# A minibinder against RecN, one question at a time

Target, DNA repair protein RecN from Sphaerochaeta sp. (possibly one domain of it): MLRSKRREAAQRLQREVEERLKSLGMKEARFSILFQEIEPGPSGADEVSFAICANPGLPMRSIKDVASGGELSRIMLAVKTSLAESDSIPTLIFDEVDAGIGGSVALSVAQQLVHLGRTHQVIVITHLASIASKADTQFVVSKDIRNQMSYSTIRIVKGSERQKEIARMLSGDDNSPESLEHAKKLLQETP

Starting minibinder, 65 residues and the first parent: MFFSIVIDVKGLSPDETIKAILYAVAEMKSDPELYALSDDGGEPAVYMAERVSDDKIRVEPFRTN

A model of the two together, with the target as the first chain:
Amino acid sequence: MLRSKRREAAQRLQREVEERLKSLGMKEARFSILFQEIEPGPSGADEVSFAICANPGLPMRSIKDVASGGELSRIMLAVKTSLAESDSIPTLIFDEVDAGIGGSVALSVAQQLVHLGRTHQVIVITHLASIASKADTQFVVSKDIRNQMSYSTIRIVKGSERQKEIARMLSGDDNSPESLEHAKKLLQETP
Amino acid sequence: MFFSIVIDVKGLSPDETIKAILYAVAEMKSDPELYALSDDGGEPAVYMAERVSDDKIRVEPFRTN
Repeated sequence: MLRSKRREAAQRLQREVEERLKSLGMKEARFSILFQEIEPGPSGADEVSFAICANPGLPMRSIKDVASGGELSRIMLAVKTSLAESDSIPTLIFDEVDAGIGGSVALSVAQQLVHLGRTHQVIVITHLASIASKADTQFVVSKDIRNQMSYSTIRIVKGSERQKEIARMLSGDDNSPESLEHAKKLLQETP
Repeated sequence: MFFSIVIDVKGLSPDETIKAILYAVAEMKSDPELYALSDDGGEPAVYMAERVSDDKIRVEPFRTN
């Protein structure tokens, strides 16, 4: 009975992850949860691993074998979002989640990140205004040069400063009235 | 092999703690040893930060296995 309930829950999780992957730009992906028998113990007898097939007709492979960092990041976003209530990891940092995407896929990524942020602290490294504008807090990384040395600094941007930063991310021009108005609208949209 | 950084967050506000985590990630990304963790030279796409005591947070690349 207990193993049957875990397998039923796993099948539901597989479908949830696959649906999320489709909205994250991986429309043909298949995701599977693999159970492997291990030494019996008080906590159970199965080891769980994750496998993915990005294209129809190819074999399933471990997610550790995924070649693209952007794909791995989006796969992990989908998995973590689907497991949010049962996952004990307190802070997740996503890098490259925006690699090679834009438009409606970027909006879907932003919405998934907001959803995950309801149960976890989520830090996202992004170049896309549509993702950054949905964050509760925005940090900006800048390079500074002092004594002929280059180093990075991080500052928090709020209010009009945040609006200018979002405008810069949209067009590279934070002084254009059009860019500033677009940034204002993005910041006013509900996640 | 374990590749992680433990940071001291004593007395930091939540925003200051996030900055410290981001600086730790940047430090790890600049270390050539990070790239030696993978035969394909891939950079980790996900990192995690976990509080290990009242004053300390461990930051490490997320492992898939």

Structures and effects alike are computed: each effect reflects how a structure prediction model judges the interface, and no experiment has confirmed any of them.

## I21W/L22W/Y47N

Two neighbors on the binder's helix 1 become tryptophan, and a tyrosine on its strand 2 becomes asparagine. In the parent, I21 packs on the target's I93, and L22 on the target's I123 and I154. Y47 also packs on I93, while its backbone H-bonds to the backbone of that residue. Does more aromatic bulk on the helix make up for a smaller, polar residue on the strand?

Prediction: a loss, and the parent stays. The model does not settle on a placement for the new side chains, so their contacts cannot be read. One plausible reason is size, since two tryptophans need far more room than isoleucine and leucine.

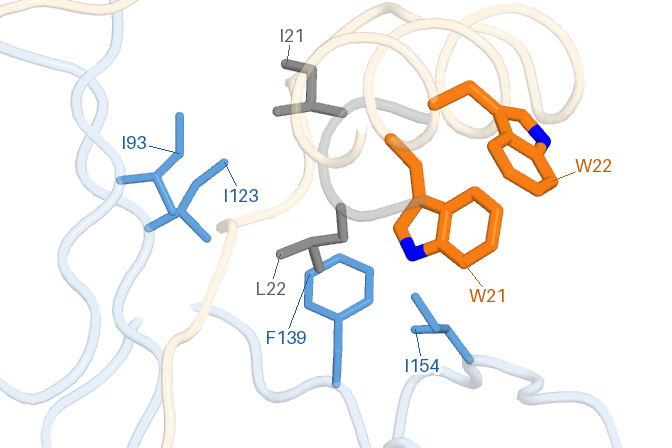
I21W and L22W (orange) over the old side chains (gray), laid onto the earlier design's pose, near the target's I93, I123, F139 and I154 (blue). Throughout, dashed lines are the polar contacts of just the one model drawn; some don't hold up in repeat predictions, and the text doesn't count them.

## D15E/I18V/E50L

D15 and I18 sit on the binder's helix 1, where D15 touches the target's I156 and I18 packs on the target's I123 and F139. E50, on strand 2, rests against the target's P90. The first two substitutions are gentle: one keeps the charge, the other trims a methylene. The third swaps charge for grease. What does the mutant gain or give up?

Prediction: this mutant takes a loss, so the parent is unchanged. No trustworthy placement comes with it. Valine is smaller than isoleucine and may fill the space by I123 and F139 less well, though the three substitutions cannot be told apart.

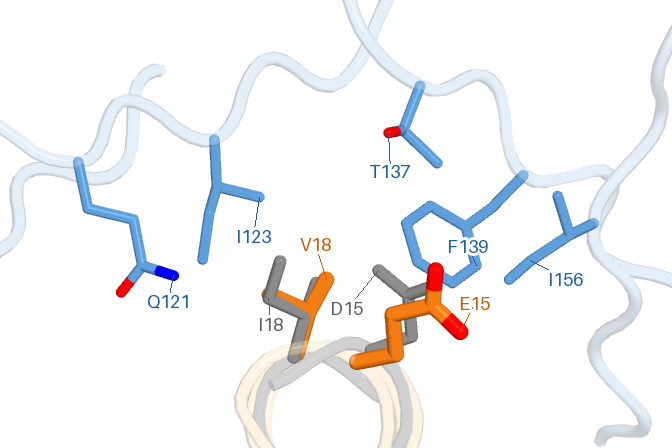
I18V and D15E near the target's Q121, I123, T137, F139 and I156.

## Y23R/A49E/N65Q

Y23, on helix 1, packs on the target's T153 and I154, and its side chain H-bonds to the backbone of I154. A49, on strand 2, packs on the target's T91 and pairs with it backbone to backbone. N65, at the chain's end, lies against the target's K64. The mutant brings in one positive charge, one negative charge and a longer amide. How well do they suit these neighbors?

Prediction: a loss again, with the same parent kept. The new contacts remain unresolved. Arginine has no aromatic ring to lay against T153 and I154, which may be part of the cost.

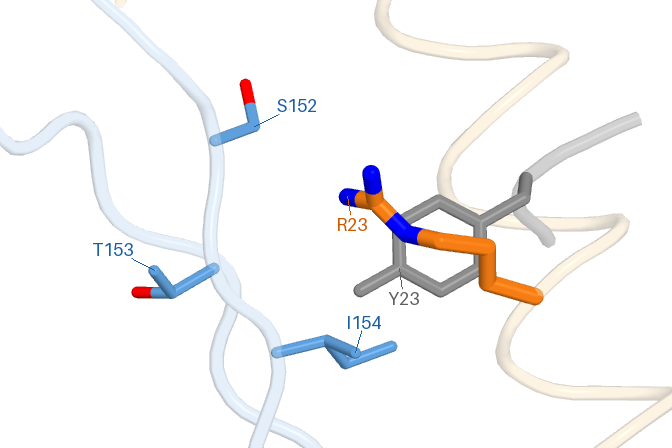
Y23R near the target's S152, T153 and I154.

## Y23K/V46Q

Here Y23 becomes lysine, giving up the same ring and side-chain H-bond. V46, on strand 2, becomes glutamine; in the parent it packs on the target's M76 and F94. Can longer, polar side chains serve in these two places?

Prediction: they bring a loss, and the parent holds. The pose is too uncertain to show what K23 and Q46 touch. Glutamine's polar amide is likely a poor match for greasy M76 and F94.

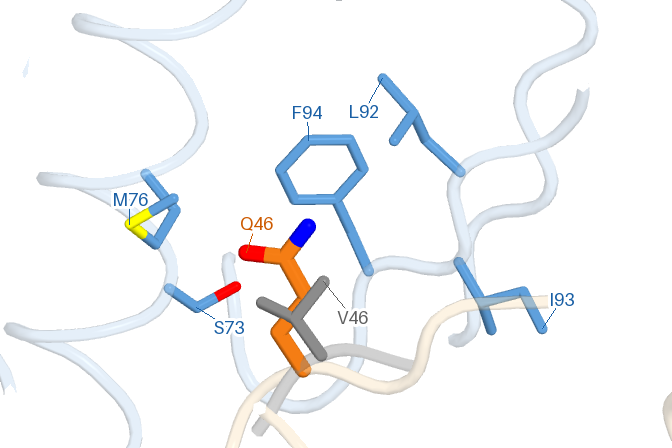
V46Q near the target's S73, M76, L92, I93 and F94.

## D15L/E50I/F62Q

Two acidic residues turn greasy and one aromatic turns polar. D15 touches the target's I156, E50 touches the target's P90, and F62, in the binder's final loop, packs on the target's M76 and K80. Is this a good trade?

Prediction: no, a loss, and the parent carries on. The model gives no dependable contacts for the new residues. Q62 offers M76 a polar group where a greasy ring was, a possible reason, but the mutant does not isolate it.

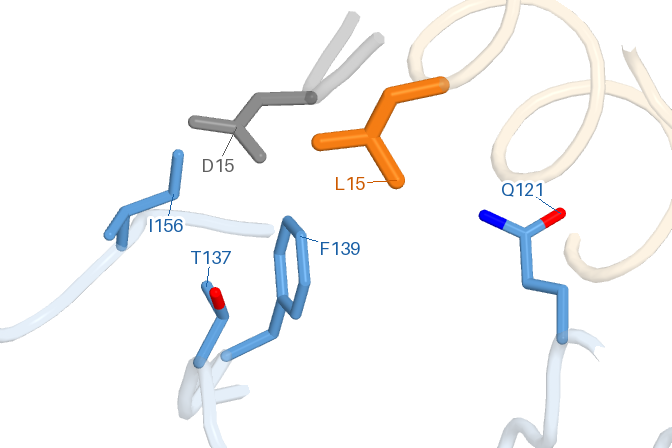
D15L, laid onto the earlier design's pose, near the target's Q121, T137, F139 and I156.

## D40W/A45H

Both residues lie in the loop before strand 2. D40 has no steady contact with the target. A45 packs on the target's G69 and S73, and its backbone H-bonds to the backbone of the target's D95. What happens when the loop receives two larger, aromatic side chains?

Prediction: a gain, and this mutant becomes the parent. W40 now packs on the target's L72. H45 keeps G69 and the backbone link to D95, leaves S73, and adds an H-bond to the target's E96, while Y23 lets go of T153. The likeliest reason is that tryptophan gives L72 a broad greasy partner that aspartate could not, though H45 may contribute just as much.

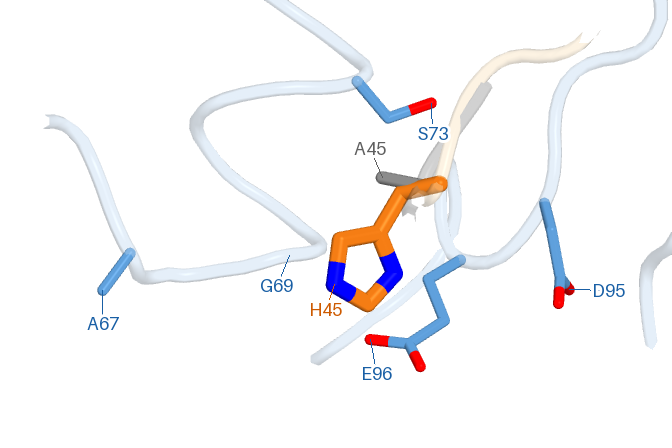
A45H near the target's A67, G69, S73, D95 and E96.

## V25L/Y47L/A49L

Three positions become leucine. V25, on helix 1, only grazes the target's I93. Y47 and A49, on strand 2, pack on the target's I93 and T91 in turn, each with a backbone-to-backbone H-bond to the same residue. Is uniform grease an advantage here?

Prediction: a large loss, so the parent keeps its place. No reliable pose emerges. A49 is the smallest of the three, and leucine may simply be too big to sit beside T91.

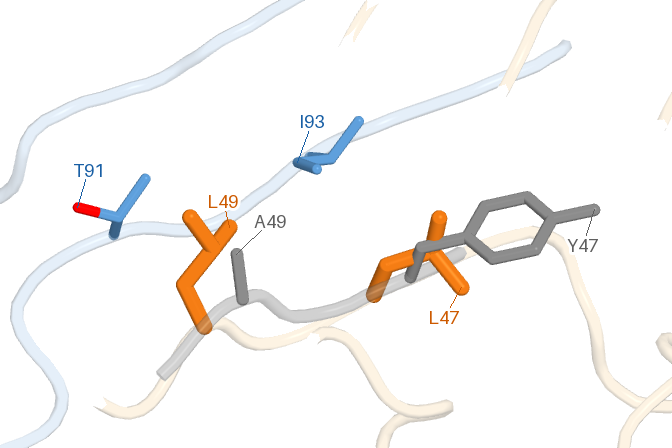
A49L and Y47L near the target's T91 and I93.

## D15G/A49I

D15 loses its side chain altogether, and with it the means to touch the target's I156. A49, paired with the target's T91, takes on a branched, bulkier one. How does the mutant compare with the parent?

Prediction: it suffers a large loss, and the parent remains. The contacts of G15 and I49 are not resolved. Isoleucine's extra bulk next to T91 is a fair suspect, but glycine, which tends to loosen helices, is another.

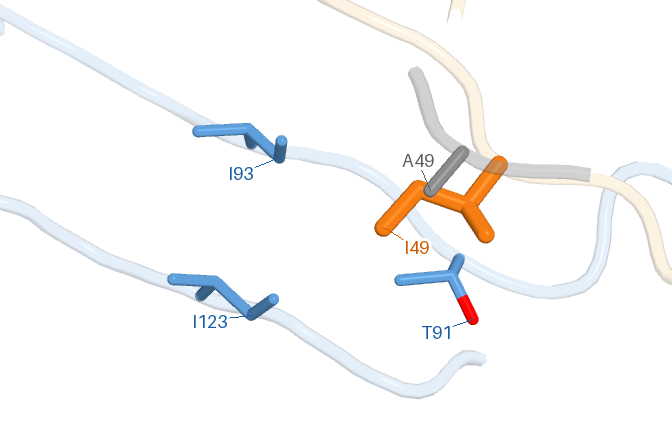
A49I near the target's T91, I93 and I123.

## Y47L/M48P/F62D

Y47 packs on the target's I93 and pairs with its backbone; its neighbor M48 touches the target's P90; F62 packs on the target's M76 and K80. The mutant puts leucine, proline and aspartate in their places. Which matters more, the strand or the loop?

Prediction: the mutant shows a large loss without saying which, and the parent stands. The new side chains have no dependable placement. Proline lacks the backbone NH that strands use for pairing, so P48 may disturb the strand.

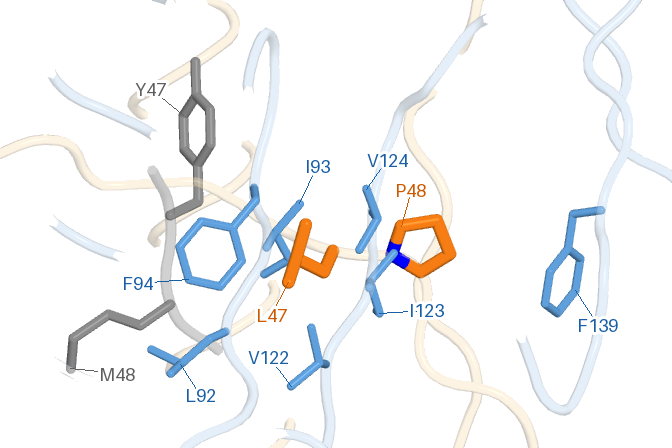
Y47L and M48P, laid onto the earlier design's pose, near the target's L92, I93, F94, V122, I123, V124 and F139.

## S13D/T64L

S13, in a loop ahead of helix 1, has no steady contact with the target. T64, next to the chain's end, packs on the target's K64. One substitution adds a charge away from the interface; the other replaces a small polar residue with a greasy one. Does either count?

Prediction: together they bring a gain, and the mutant is the new parent. D13 still touches nothing steadily. L64 holds on to K64 and also reaches the target's M76, and this added greasy contact is the likely reason, though D13's share is unknown.

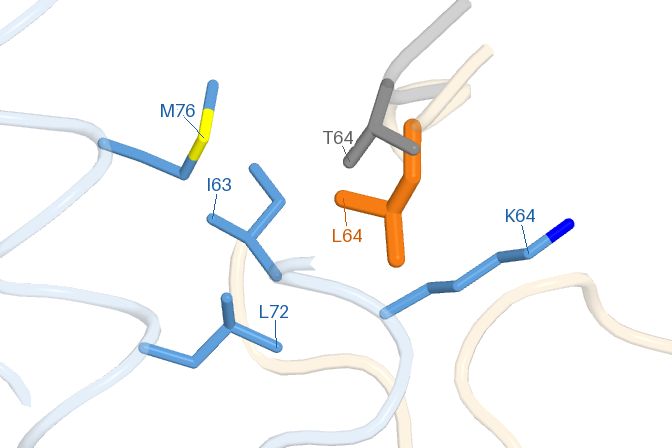
T64L near the target's I63, K64, L72 and M76.

## K19V/A49L/L64K

K19, on helix 1, lies along the target's F139, I154 and I156. A49 pairs with the target's T91, and L64 packs on the target's K64 and M76. The mutant removes one lysine and adds another elsewhere. Is the exchange neutral?

Prediction: far from it, a large loss, and the parent is retained. The model leaves the new contacts undefined. K64 on the binder would face K64 on the target, and two positive charges repel, which may add to the cost.

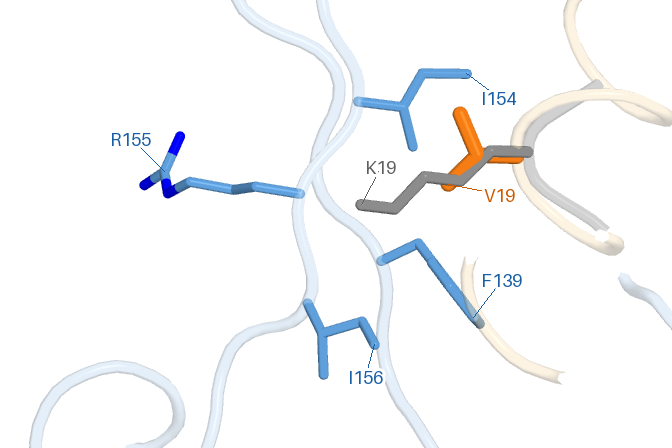
K19V near the target's F139, I154, R155 and I156.

## I21L/L64A

I21 packs on the target's I93, and L64 on the target's K64 and M76. Both replacements stay greasy: leucine has the same size as isoleucine but another shape, and alanine is much smaller. Is greasiness enough?

Prediction: not here; this is a loss, and the parent stays. L21 trades I93 for the target's I123, while V25 moves onto I93. A64 touches only the target's I63. Alanine is probably too short to keep K64 and M76.

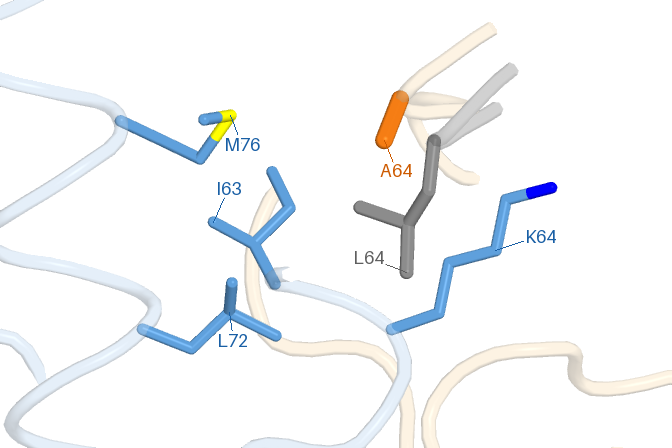
L64A near the target's I63, K64, L72 and M76.

## I18M/K19F/E50H

I18 packs on the target's I123 and F139, K19 on the target's F139, I154 and I156. E50 now only skims the target's S88 and P90. Can the helix carry a flexible methionine beside a phenylalanine?

Prediction: a large loss, with no change of parent. The pose is not firm enough to read. Phenylalanine is rigid and uncharged where lysine is flexible and charged, a possible reason that the other two substitutions blur.

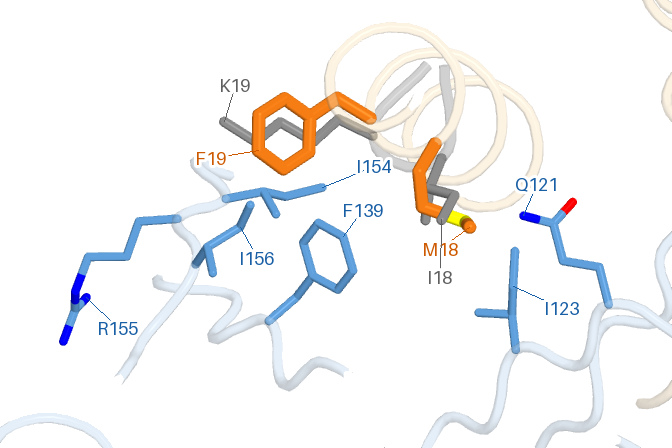
K19F and I18M near the target's Q121, I123, F139, I154, R155 and I156.

## D15P/D39N

D15 packs on the target's I156, and D39, in a loop, makes only slight contact with the target's K64. Proline and asparagine both remove a negative charge. Does the interface notice?

Prediction: it does, with a loss, and the parent persists. Yet P15 still packs on I156 and N39 still brushes K64. The listed contacts do not explain the result.

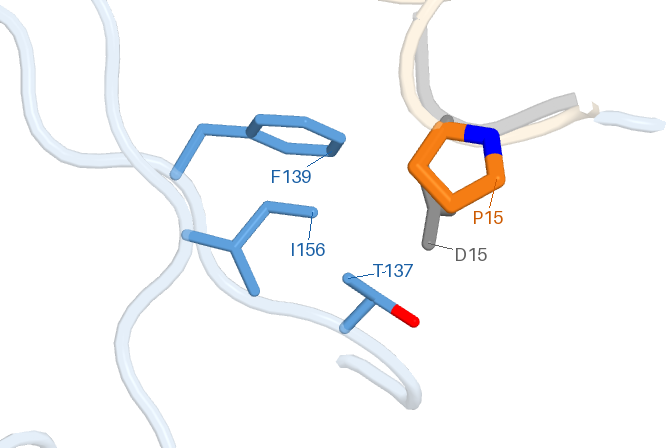
D15P near the target's T137, F139 and I156.

## A26L/H45S/F62L

A26, on helix 1, has no steady contact with the target. H45 packs on the target's G69 and E96, with its backbone H-bonded to that of the target's D95. F62 packs on the target's M76 and K80. One residue grows and two shrink. Where does that leave the mutant?

Prediction: well ahead, a large gain, and it becomes the parent. S45 keeps H45's contacts, and its side chain H-bonds to the backbone of G69. L62 still packs on M76 and K80, L26 grazes the target's V141, S152 and I154, and V25 now packs on I93. A small polar serine probably suits the space beside G69, but the credit is shared among three substitutions.

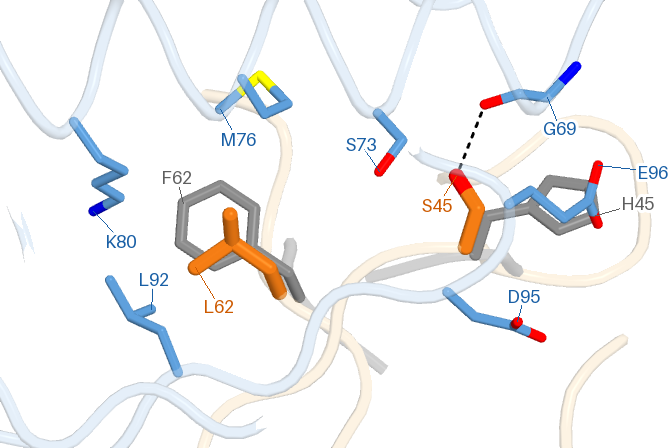
H45S and F62L near the target's G69, S73, M76, K80, L92, D95 and E96.

## V25W/A49E

V25 packs on the target's I93, and A49 on the target's T91, with the usual backbone pairing. The mutant sets a large aromatic on the helix and a charge on the strand. Do I93 and T91 accept them?

Prediction: apparently not, given a large loss; the parent stays. Neither new side chain has a settled position. Both are much larger than what they replace, so crowding is a reasonable guess.

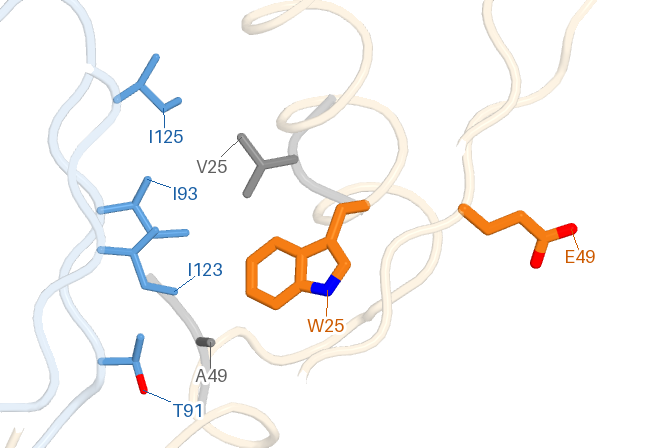
V25W and A49E near the target's T91, I93, I123 and I125.

## I18D/Y23F/K29P

I18 packs on the target's I123 and F139. Y23 packs on the target's T153 and I154 and H-bonds to the backbone of I154. K29, further along helix 1, forms a salt bridge with the target's D95. What survives when all three change?

Prediction: too little, for the loss is large and the parent is kept. D18 H-bonds to the target's Q121 and still touches F139. F23 packs on the target's S152 and I154, but without a hydroxyl it cannot make the old H-bond. P29 has no steady contact, so the salt bridge is gone. Losing these two polar links is a plausible reason.

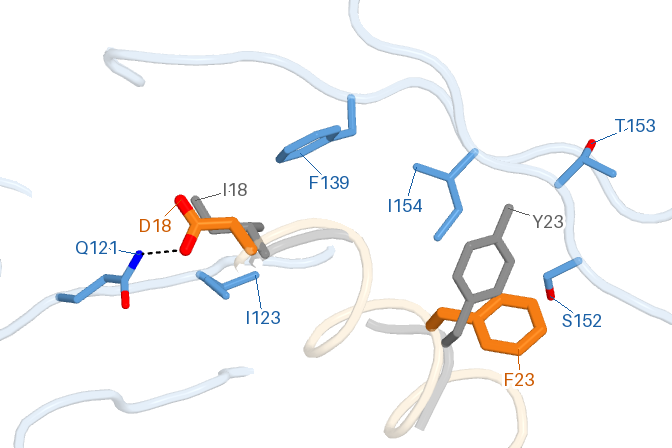
I18D and Y23F near the target's Q121, I123, F139, S152, T153 and I154.

## L22V/S45E

L22 packs on the target's I123, F139 and I154. S45 touches the target's G69 and E96, H-bonds to the backbone of G69, and pairs with D95 through its own backbone. Valine is shorter; glutamate is longer and charged. Which way does the balance tip?

Prediction: toward a loss, and the parent stays. V22 keeps only I154, probably because it is too short for the rest. E45 H-bonds to the backbone of the target's G69, G70, L72 and S73, so its contacts alone would not foretell a loss. W40, meanwhile, leaves L72.

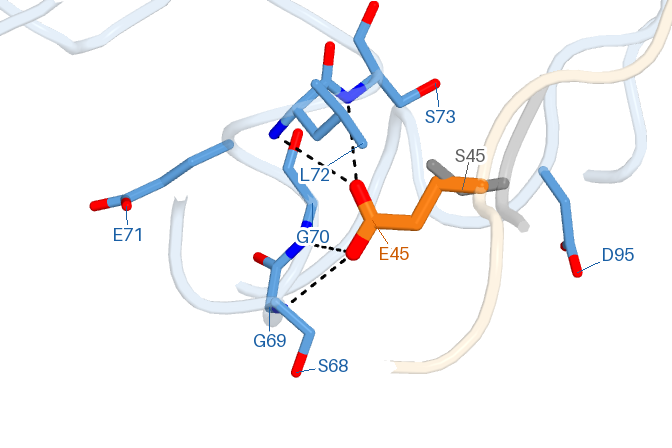
S45E near the target's S68, G69, G70, E71, L72, S73 and D95.

## The overall best design

The A26L/H45S/F62L mutant, built on D40W/A45H and S13D/T64L, is the best of all, with a large predicted gain over the starting design.

Final design: MFFSIVIDVKGLDPDETIKAILYAVLEMKSDPELYALSDWGGEPSVYMAERVSDDKIRVEPLRLN

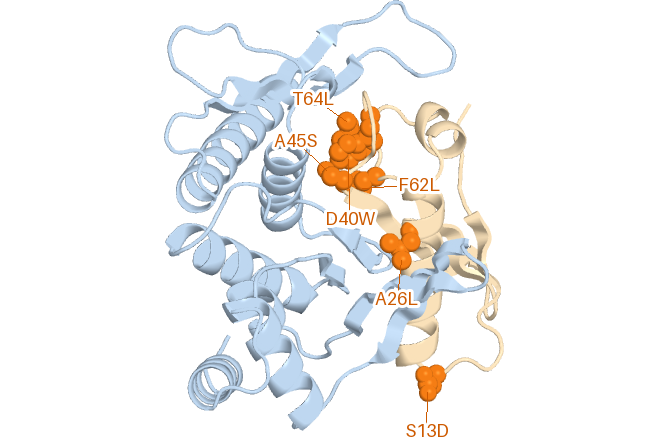
The whole final complex, target pale blue and binder pale orange, with the side chains that differ from the start as orange spheres.

## What this target wants from a binder

Substitutions always arrive together here, so each lesson is a pattern in the predictions, not a proven effect of one residue.

On the helix, the predictions favor greasy, well-fitted side chains at 18, 21 and 22, facing the target's I93, I123, F139 and I154. Every replacement tried there comes with a loss, whether larger, smaller or charged. Position 23 favors tyrosine, which offers both a ring and an H-bond; arginine, lysine and phenylalanine each lack at least one. Lysine is favored at 19, and at 29, where it pairs with D95. D15 is also best left alone, although its contact with I156 does not show why.

On the strand, the predictions favor keeping Y47 against I93 and small A49 against T91. Leucine, isoleucine and glutamate at 49 all accompany losses. V46 suits its greasy surroundings better than glutamine appears to.

In the loops, the favored partners are W40 for L72, a small polar S45 beside G69, and leucine at 62 and 64 near M76. Polar replacements at 62, and lysine or alanine at 64, come with losses.

What to avoid, then, is bulk beside T91, polar groups against the greasy patches, positive charge facing the target's K64, and proline within the helix or strand. More contacts are no guarantee either, as S45E suggests.